# Reading a minibinder interface through side-chain replacements

The target is a STAS/SEC14 domain-containing protein from Cytophagales: MVTRLLHETPVLALSHDEFTDWLYLEWYGAPTLAQVQESCAIIGQVLREDNTQKVLCDISQVVHPNQEAVQWALTEWLPTVRNVGLRYVAWVYSQHYIIGRETFDRLHVLLTDPVVAAFDDLASAYDWLQQQA

The starting design is a 92-residue minibinder: HDDDEKREDRYRRFRRQFRNLLFGLVRRLLERSKDDEDNKEVYEFLERMDKLLNNGDFDELERNLDEAKDDLSGDELEIIEEMFELIREFRR

In silico complex, binder last:
């Protein structure tokens, strides 16, 4: 077992993958903006403490996407953690996000620090993130 | 409702434990990989297993795990047996 659970909230399981040395974020359910903000504060604390450069952000199990929370995370929260060494984020789309993907796709391609790349499946995200320096 | 919350918690634990074993297996397969074609096959395996997990297709998960045994070492076989046990326990 190479993944260690660090924190759990009602909407997030936050783990450290000791082989790849990245954080694995598994999001669940129908996160509210407030729940996302609370969870992101915890993620930020872990990033500062562990000096982790990579995050695998898996929202495939989110059943009710919250576009306000996604926009907030990409535009307000992510800049607050770029100075702590985070360089790459691989984002795995929710199965329920078919119509709402355009806003995320447009926003994430504008990000260069950290780089955020999006994927339809976990394997593509894992492969891409593993290849980053 | 408490029963719904308990089922969701049980599913989350199962999914996390299964995925942790799957990542461990994938890492070991990548360590054995000799070229880009081998790497591609490992990532295709990961994609296939993740889709089956997300769909709850446990019969196909078990069939794919059984098929994957052919060239595995003792540690890799232990991971697969643990994955079978997780599926059996979750389906009980």
């Amino acid at each position: 077992m190479v993944t260690r659970l660090l924190h759990e909230t009602p909407v997030l399981a936050l783990s450290h993958d000791e082989f790849t040395d990245w954080l694995y974020l598994e999001w669940y359910g129908a996160p509210t903006l407030a729940q996302v903000q609370e969870s992101c504060a915890i993620i930020g604390q872990v990033l500062r403490e562990d000096n982790t450069q990579k995050v695998l952000c898996d929202i495939s199990q989110v059943v009710h996407p919250n576009q306000e929370a996604v926009q907030w995370a990409l535009t307000e929260w992510l800049p607050t953690v770029r100075n702590v060494g985070l360089r790459y984020v691989a984002w795995v789309y929710s199965q329920h996000y078919i119509i709402g993907r355009e806003t995320f796709d447009r926003l994430h391609v504008l990000l260069t620090d950290p780089v955020v790349a999006a994927f339809d499946d976990l394997a593509s995200a894992y492969d891409w993130l593993q290849q980053q320096a | 409702h408490d029963d719904d919350e308990k089922r969701e918690d049980r599913y989350r634990r199962f999914r996390r434990q299964f995925r942790n074993l799957l990542f461990g297996l994938v890492r070991r397969l990548l360590e054995r990989s000799k070229d880009d074609e081998d790497n591609k096959e490992v990532y295709e395996f990961l994609e296939r297993m993740d889709k089956l997990l997300n769909n709850g297709d446990f019969d196909e998960l078990e069939r794919n795990l059984d098929e994957a045994k052919d060239d595995l070492s003792g540690d890799e076989l232990e991971i697969i047996e643990e994955m079978f046990e997780l599926i059996r326990e979750f389906r009980r």

The site combines strand residues (target Y24, E26 and D58), a helix (target L122, A123 and Y126) and nearby loops. The binder meets it with helices 1 and 2. Below, target residues are labelled as such, and all others belong to the binder.

All structures, and all judgments of whether binding rises, falls or holds, are computed rather than measured. Each candidate is made from the best design so far, called the template, and compared with it.

## Helix 1 along the target's strands

The first candidate carries R12→Q, and the predicted result is weaker binding. Arginine packs against target Y28 and hydrogen-bonds to the backbone of target P10. Glutamine keeps the packing but loses the bond, perhaps because it is shorter.

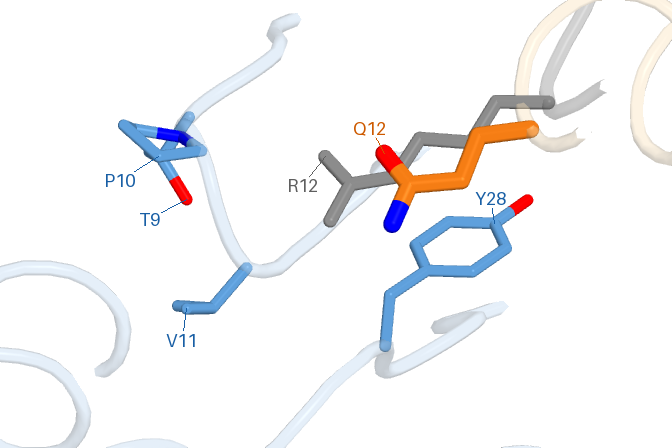
R12→Q near target P10 and Y28, with the old side chain gray, the new one orange and target residues blue. Here and below, any dashes link polar atoms that lie close in one sampled model; the text follows the consensus of the predictions, so the two can differ.

With R12→H, R15→V, N20→S and L46→I together, binding is expected to fall far below the template's. No reliable pose emerges, so blame cannot be assigned, though valine cannot reproduce R15's salt bridge to target E26.

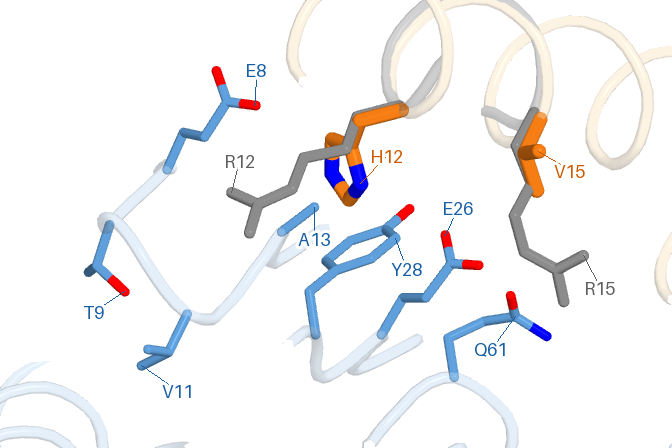
R12→H and R15→V, laid onto the earlier design's pose, near target T9, E26, Y28 and Q61.

Next comes R19→K: predicted binding rises sharply. Like arginine, lysine hydrogen-bonds to target Y24, pairs with target E26 and packs on target L122, but it adds a salt bridge to target D58. Its compact charged tip may fit between the acids better than arginine's broad one. Nearby, R15 gains contacts with target Y28 and S60, while R16 loses its salt bridge to target E8. This candidate becomes the template.

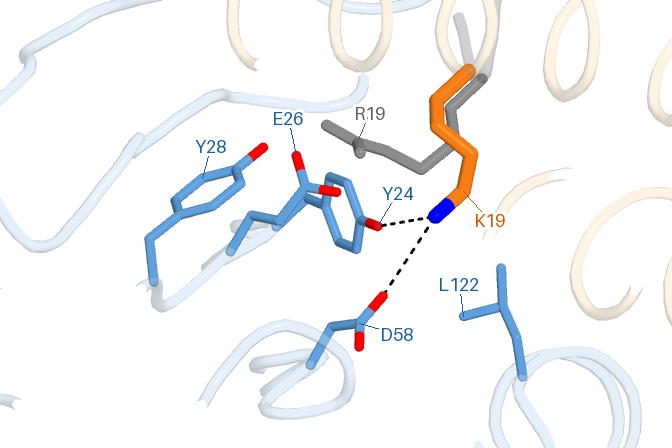
R19→K among target Y24, E26, D58 and L122.

## Around target Y126 and F19

The binder is changed by F23→L, and a large loss of binding is predicted. Phenylalanine lies against target Y24, L122 and Y126, whereas leucine retains only target Y126. The broad ring appears necessary to span this hydrophobic patch.

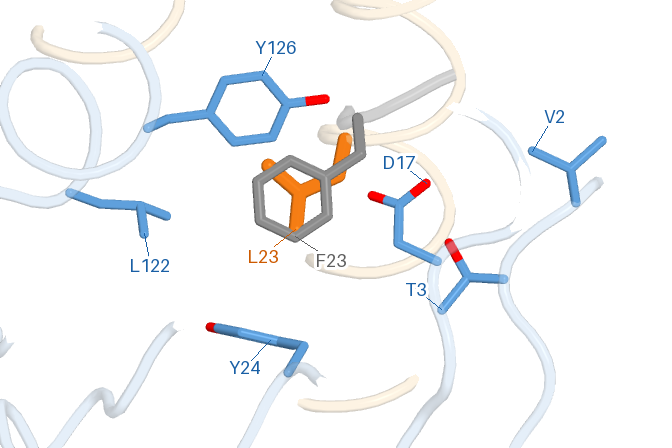
F23→L beside target Y24, L122 and Y126.

Once R16→N, F23→H, R27→Y and K51→R are combined, binding is expected to decrease greatly. The complex cannot be modelled with confidence. A smaller, polar ring at position 23 is a plausible liability, but the other replacements may contribute.

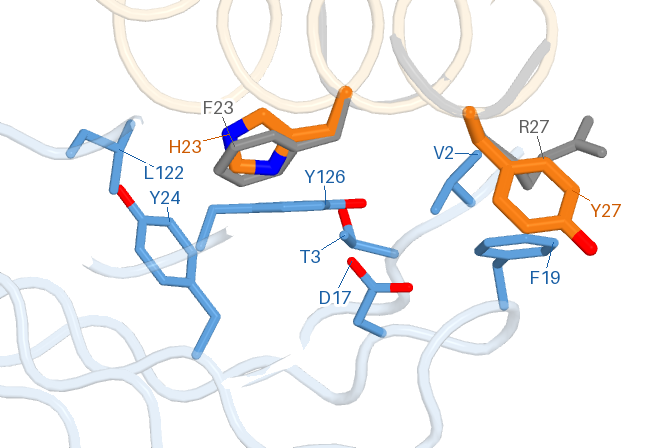
F23→H and R27→Y, laid onto the earlier design's pose, near target F19, Y24 and Y126.

For R27→M, predicted binding goes down. Methionine preserves arginine's packing on target F19 and also reaches target Y126, so the contacts do not explain the decline. A charged tip may suit this edge of the site better.

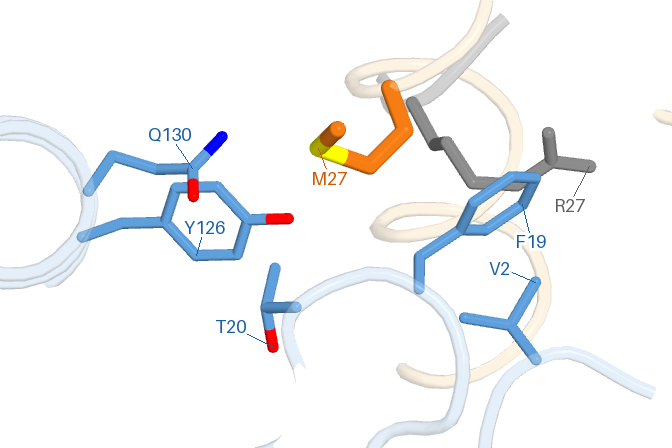
R27→M near target F19 and Y126.

Making the replacement R28→P is predicted to impair binding. Neither residue has a lasting contact with the target. Proline lacks the backbone NH that helical hydrogen bonding requires, so it probably disturbs helix 1.

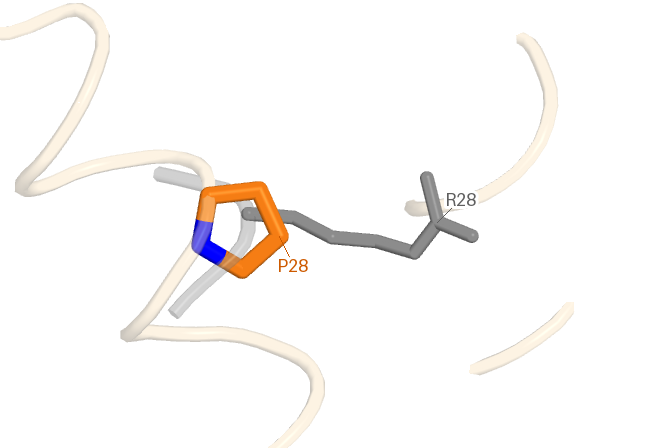
R28→P, with no target residue close enough to be drawn.

With Y43→F, binding is expected to stay about level. Both rings pack on target Y126 and D127, and phenylalanine also touches target A123. The hydroxyl seems dispensable, but the template is unchanged and keeps tyrosine.

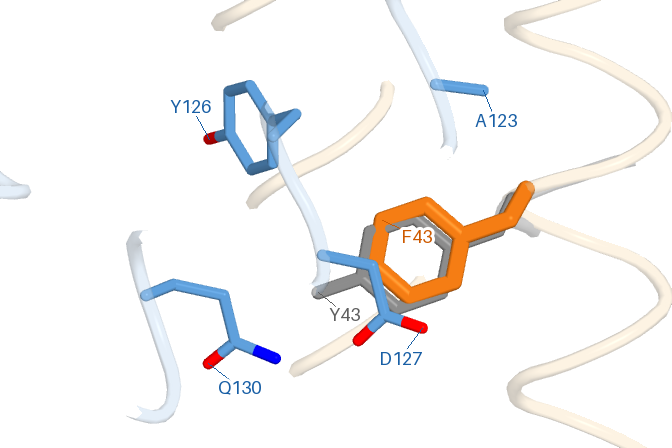
Y43→F beside target A123, Y126 and D127.

## Near the target's N-terminus

Consider Y11→R, N20→D, R27→A and L30→M: computed binding declines. In the template, Y11 hydrogen-bonds to target Q61, a link arginine does not keep. Aspartate at 20 still bonds to the side chain of target T3 but loses asparagine's bond to its backbone. Alanine and methionine both touch target F19, while R15 loses target Y28 and S60. Any of these shifts could matter.

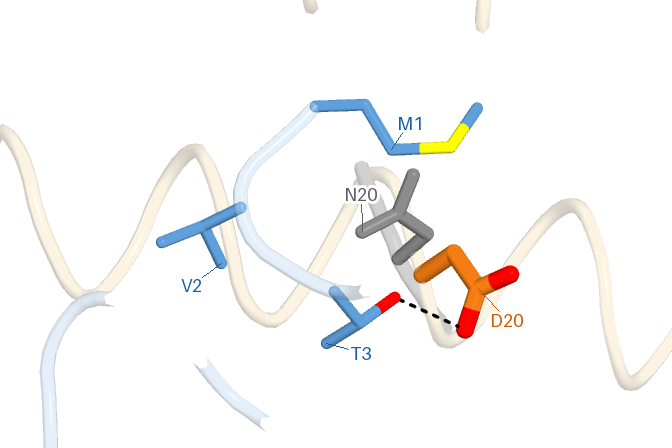
N20→D beside target M1, V2 and T3.

The next candidate combines N20→S, Y43→F, K51→R and E89→R, and stronger binding is predicted. Serine gives up packing on target M1 but keeps the hydrogen bonds to the backbone and side chain of target T3. F43 again adds target A123, and neither new arginine makes a steady contact.

Y43→F alone made little difference, so the gain probably involves the others, though none is isolated. Added positive charge could suit this acidic site. All four replacements enter the template.

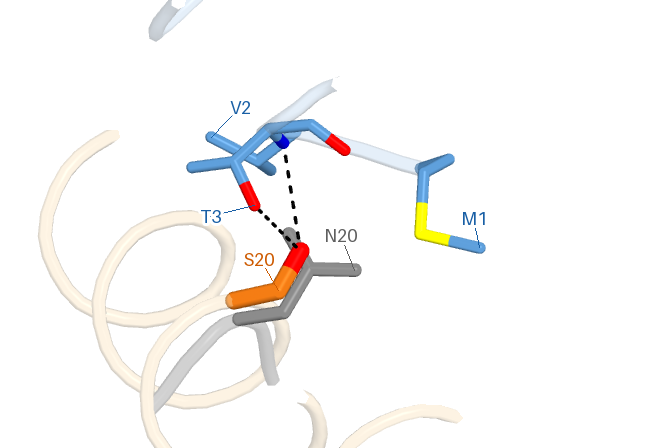
N20→S beside target M1, V2 and T3.

## The acidic patch and its flanks

When Y11→F, R15→Y, F23→Y and G24→E are introduced, binding is expected to drop steeply. No dependable pose is found. Phenylalanine lacks the hydroxyl for bonding to target Q61, and tyrosine cannot replace R15's salt bridges, which now reach target E26 and D58. The other replacements add polar bulk at or beside the hydrophobic patch. Their separate effects are unknown.

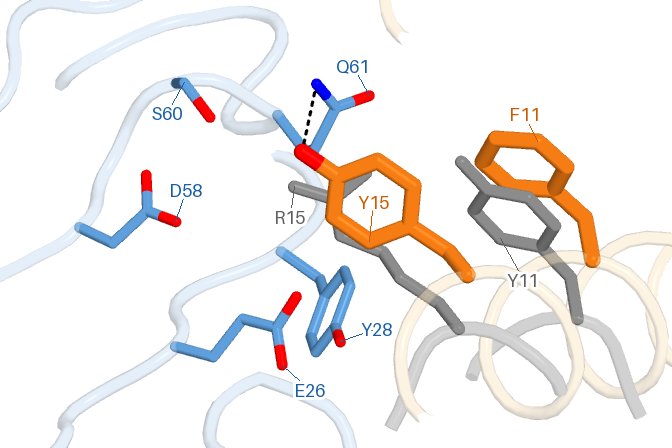
R15→Y and Y11→F near target E26, D58, S60 and Q61.

For R16→S, K19→D, L46→V and D50→L, predicted binding falls heavily. Again the pose is uncertain. Aspartate at 19 would face target E26 and D58 with a like charge, making repulsion a likely contributor.

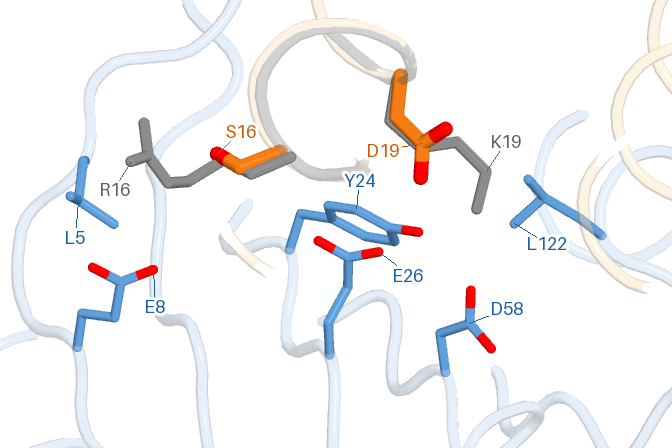
K19→D and R16→S, laid onto the earlier design's pose, near target L5, E8, E26 and D58.

The binder next receives E31→L, with impaired binding as the predicted consequence. Glutamate has no steady partner, and leucine gains packing on target F19. However, R15 loses its salt bridge to target D58, and S20 loses part of its hold on target T3. A new contact at the edge may shift the helix away from more useful ones.

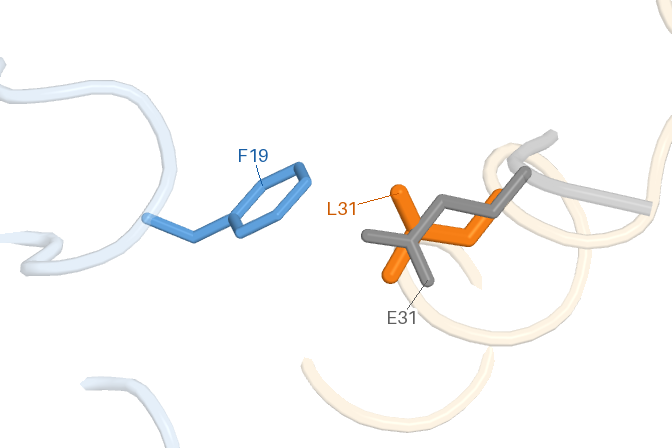
E31→L beside target F19.

In the Y11→L variant, binding is expected to decrease. Leucine cannot make tyrosine's hydrogen bond to target Q61, and R15 loses target Y28 and D58. R15 also lost contacts in the candidate containing Y11→R, which suggests that tyrosine helps position it.

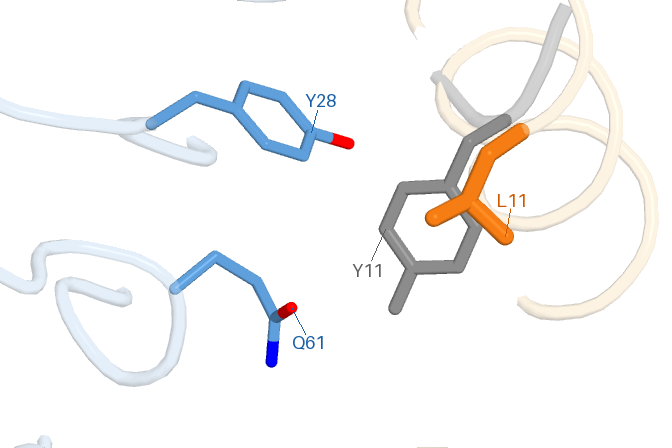
Y11→L near target Y28 and Q61.

Now take R27→I: predicted binding goes down markedly. Isoleucine keeps target F19 and adds target T20 and Y126, yet, as with methionine, extra packing does not help. Both remove the charge, and isoleucine's branching near the backbone may also suit the helix less well.

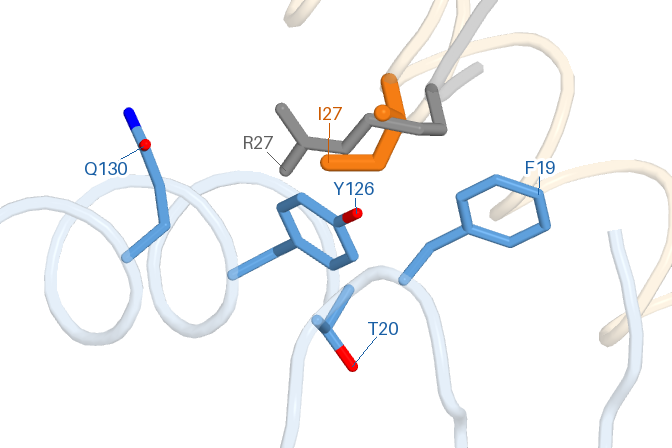
R27→I near target F19, T20 and Y126.

## Across helices 1 and 2

Applying R16→A, F23→L, F43→M and E47→T leads to a large predicted loss of binding. Alanine still touches target L5 but cannot form the salt bridge to target E8, which R16 makes in this template. Leucine loses target L122, methionine loses target A123, and threonine loses target D121. A new backbone hydrogen bond from L23 to target Y126 does not make up the difference. The result agrees with F23→L alone, though the other losses may add to it.

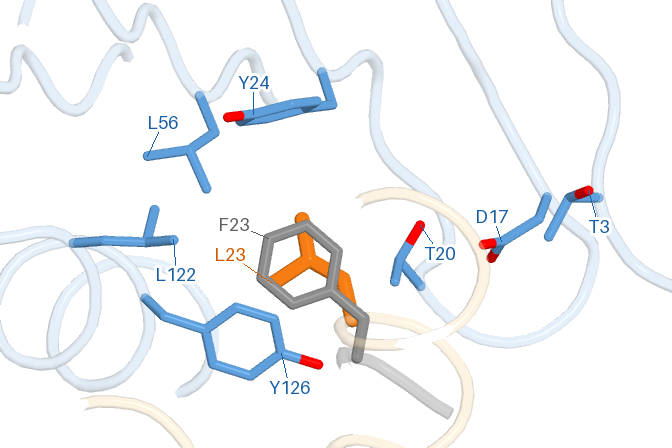
F23→L near target Y24, L122 and Y126.

With R15→N, F43→L, L46→V and E47→S, binding is expected to sink well below the template's. Asparagine hydrogen-bonds to target E26, Y28 and Q61 but forfeits arginine's salt bridges. The smaller side chains at 43 and 46 keep target A123 and both lose target Y126. Serine gains a hydrogen bond to target D121, but neutral bonds seem a poor exchange for charge pairing and packing.

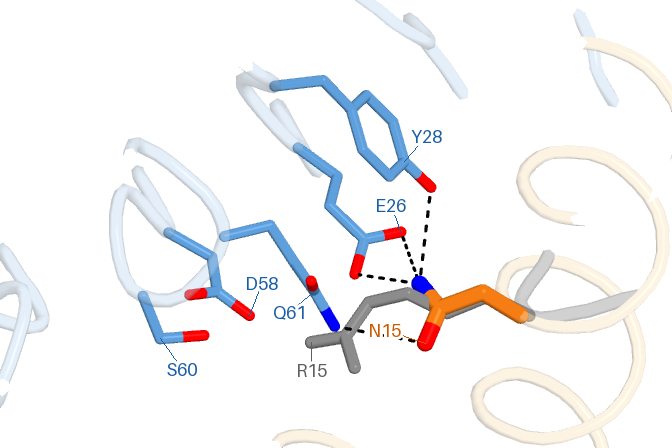
R15→N near target E26, Y28, D58 and Q61.

For R12→L, R15→K, L30→V and E31→Q, predicted binding drops severely. Leucine keeps target Y28 but loses target P10. Lysine, although positive, makes none of R15's salt bridges and only grazes target Q61. Positions 30 and 31 have little or no contact before or after. The replacement at 15 is not isolated, but its lost contacts suggest that arginine's reach and shape matter here.

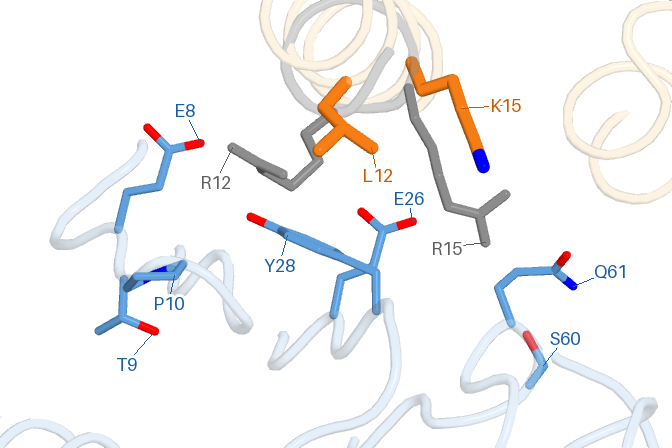
R15→K and R12→L near target P10, E26, Y28 and Q61.

## What this target wants

The best design carries R19→K, N20→S, Y43→F, K51→R and E89→R. Its interface is modelled confidently, and it is predicted to bind far better than the starting design.

Its sequence is: HDDDEKREDRYRRFRRQFKSLLFGLVRRLLERSKDDEDNKEVFEFLERMDRLLNNGDFDELERNLDEAKDDLSGDELEIIEEMFELIRRFRR

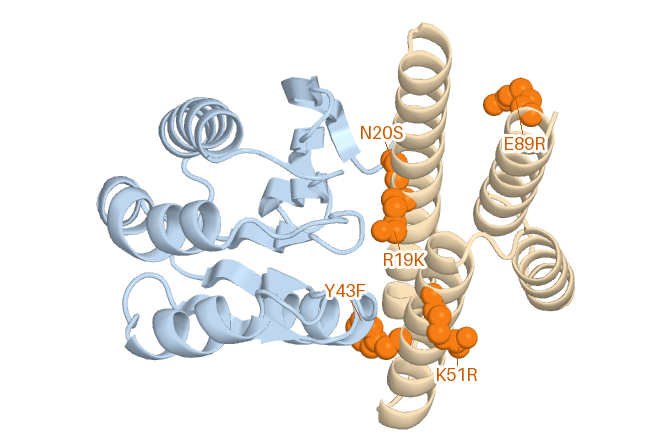
The final complex, with the target pale blue, the binder pale orange and side chains that differ from the start as orange spheres.

The predictions favor positive side chains facing target E26 and D58. Lysine is preferred at 19, the clearest single gain, while arginine appears best at 15, although it was only replaced in combinations. Around them, the models favor tyrosine at 11 for target Q61, arginine at 12 for target P10 and Y28, and a small hydrogen-bonding residue such as serine at 20 for target T3.

For the hydrophobic patch, they favor phenylalanine at 23, spanning target Y24, L122 and Y126. Either aromatic ring tried at 43 serves beside target Y126, with leucine retained at 46.

The predictions argue against an acid at 19, smaller side chains on the hydrophobic patch and proline within helix 1. They also disfavor hydrophobic replacements at 27 and 31, near target F19, where added contacts come with weaker predicted binding.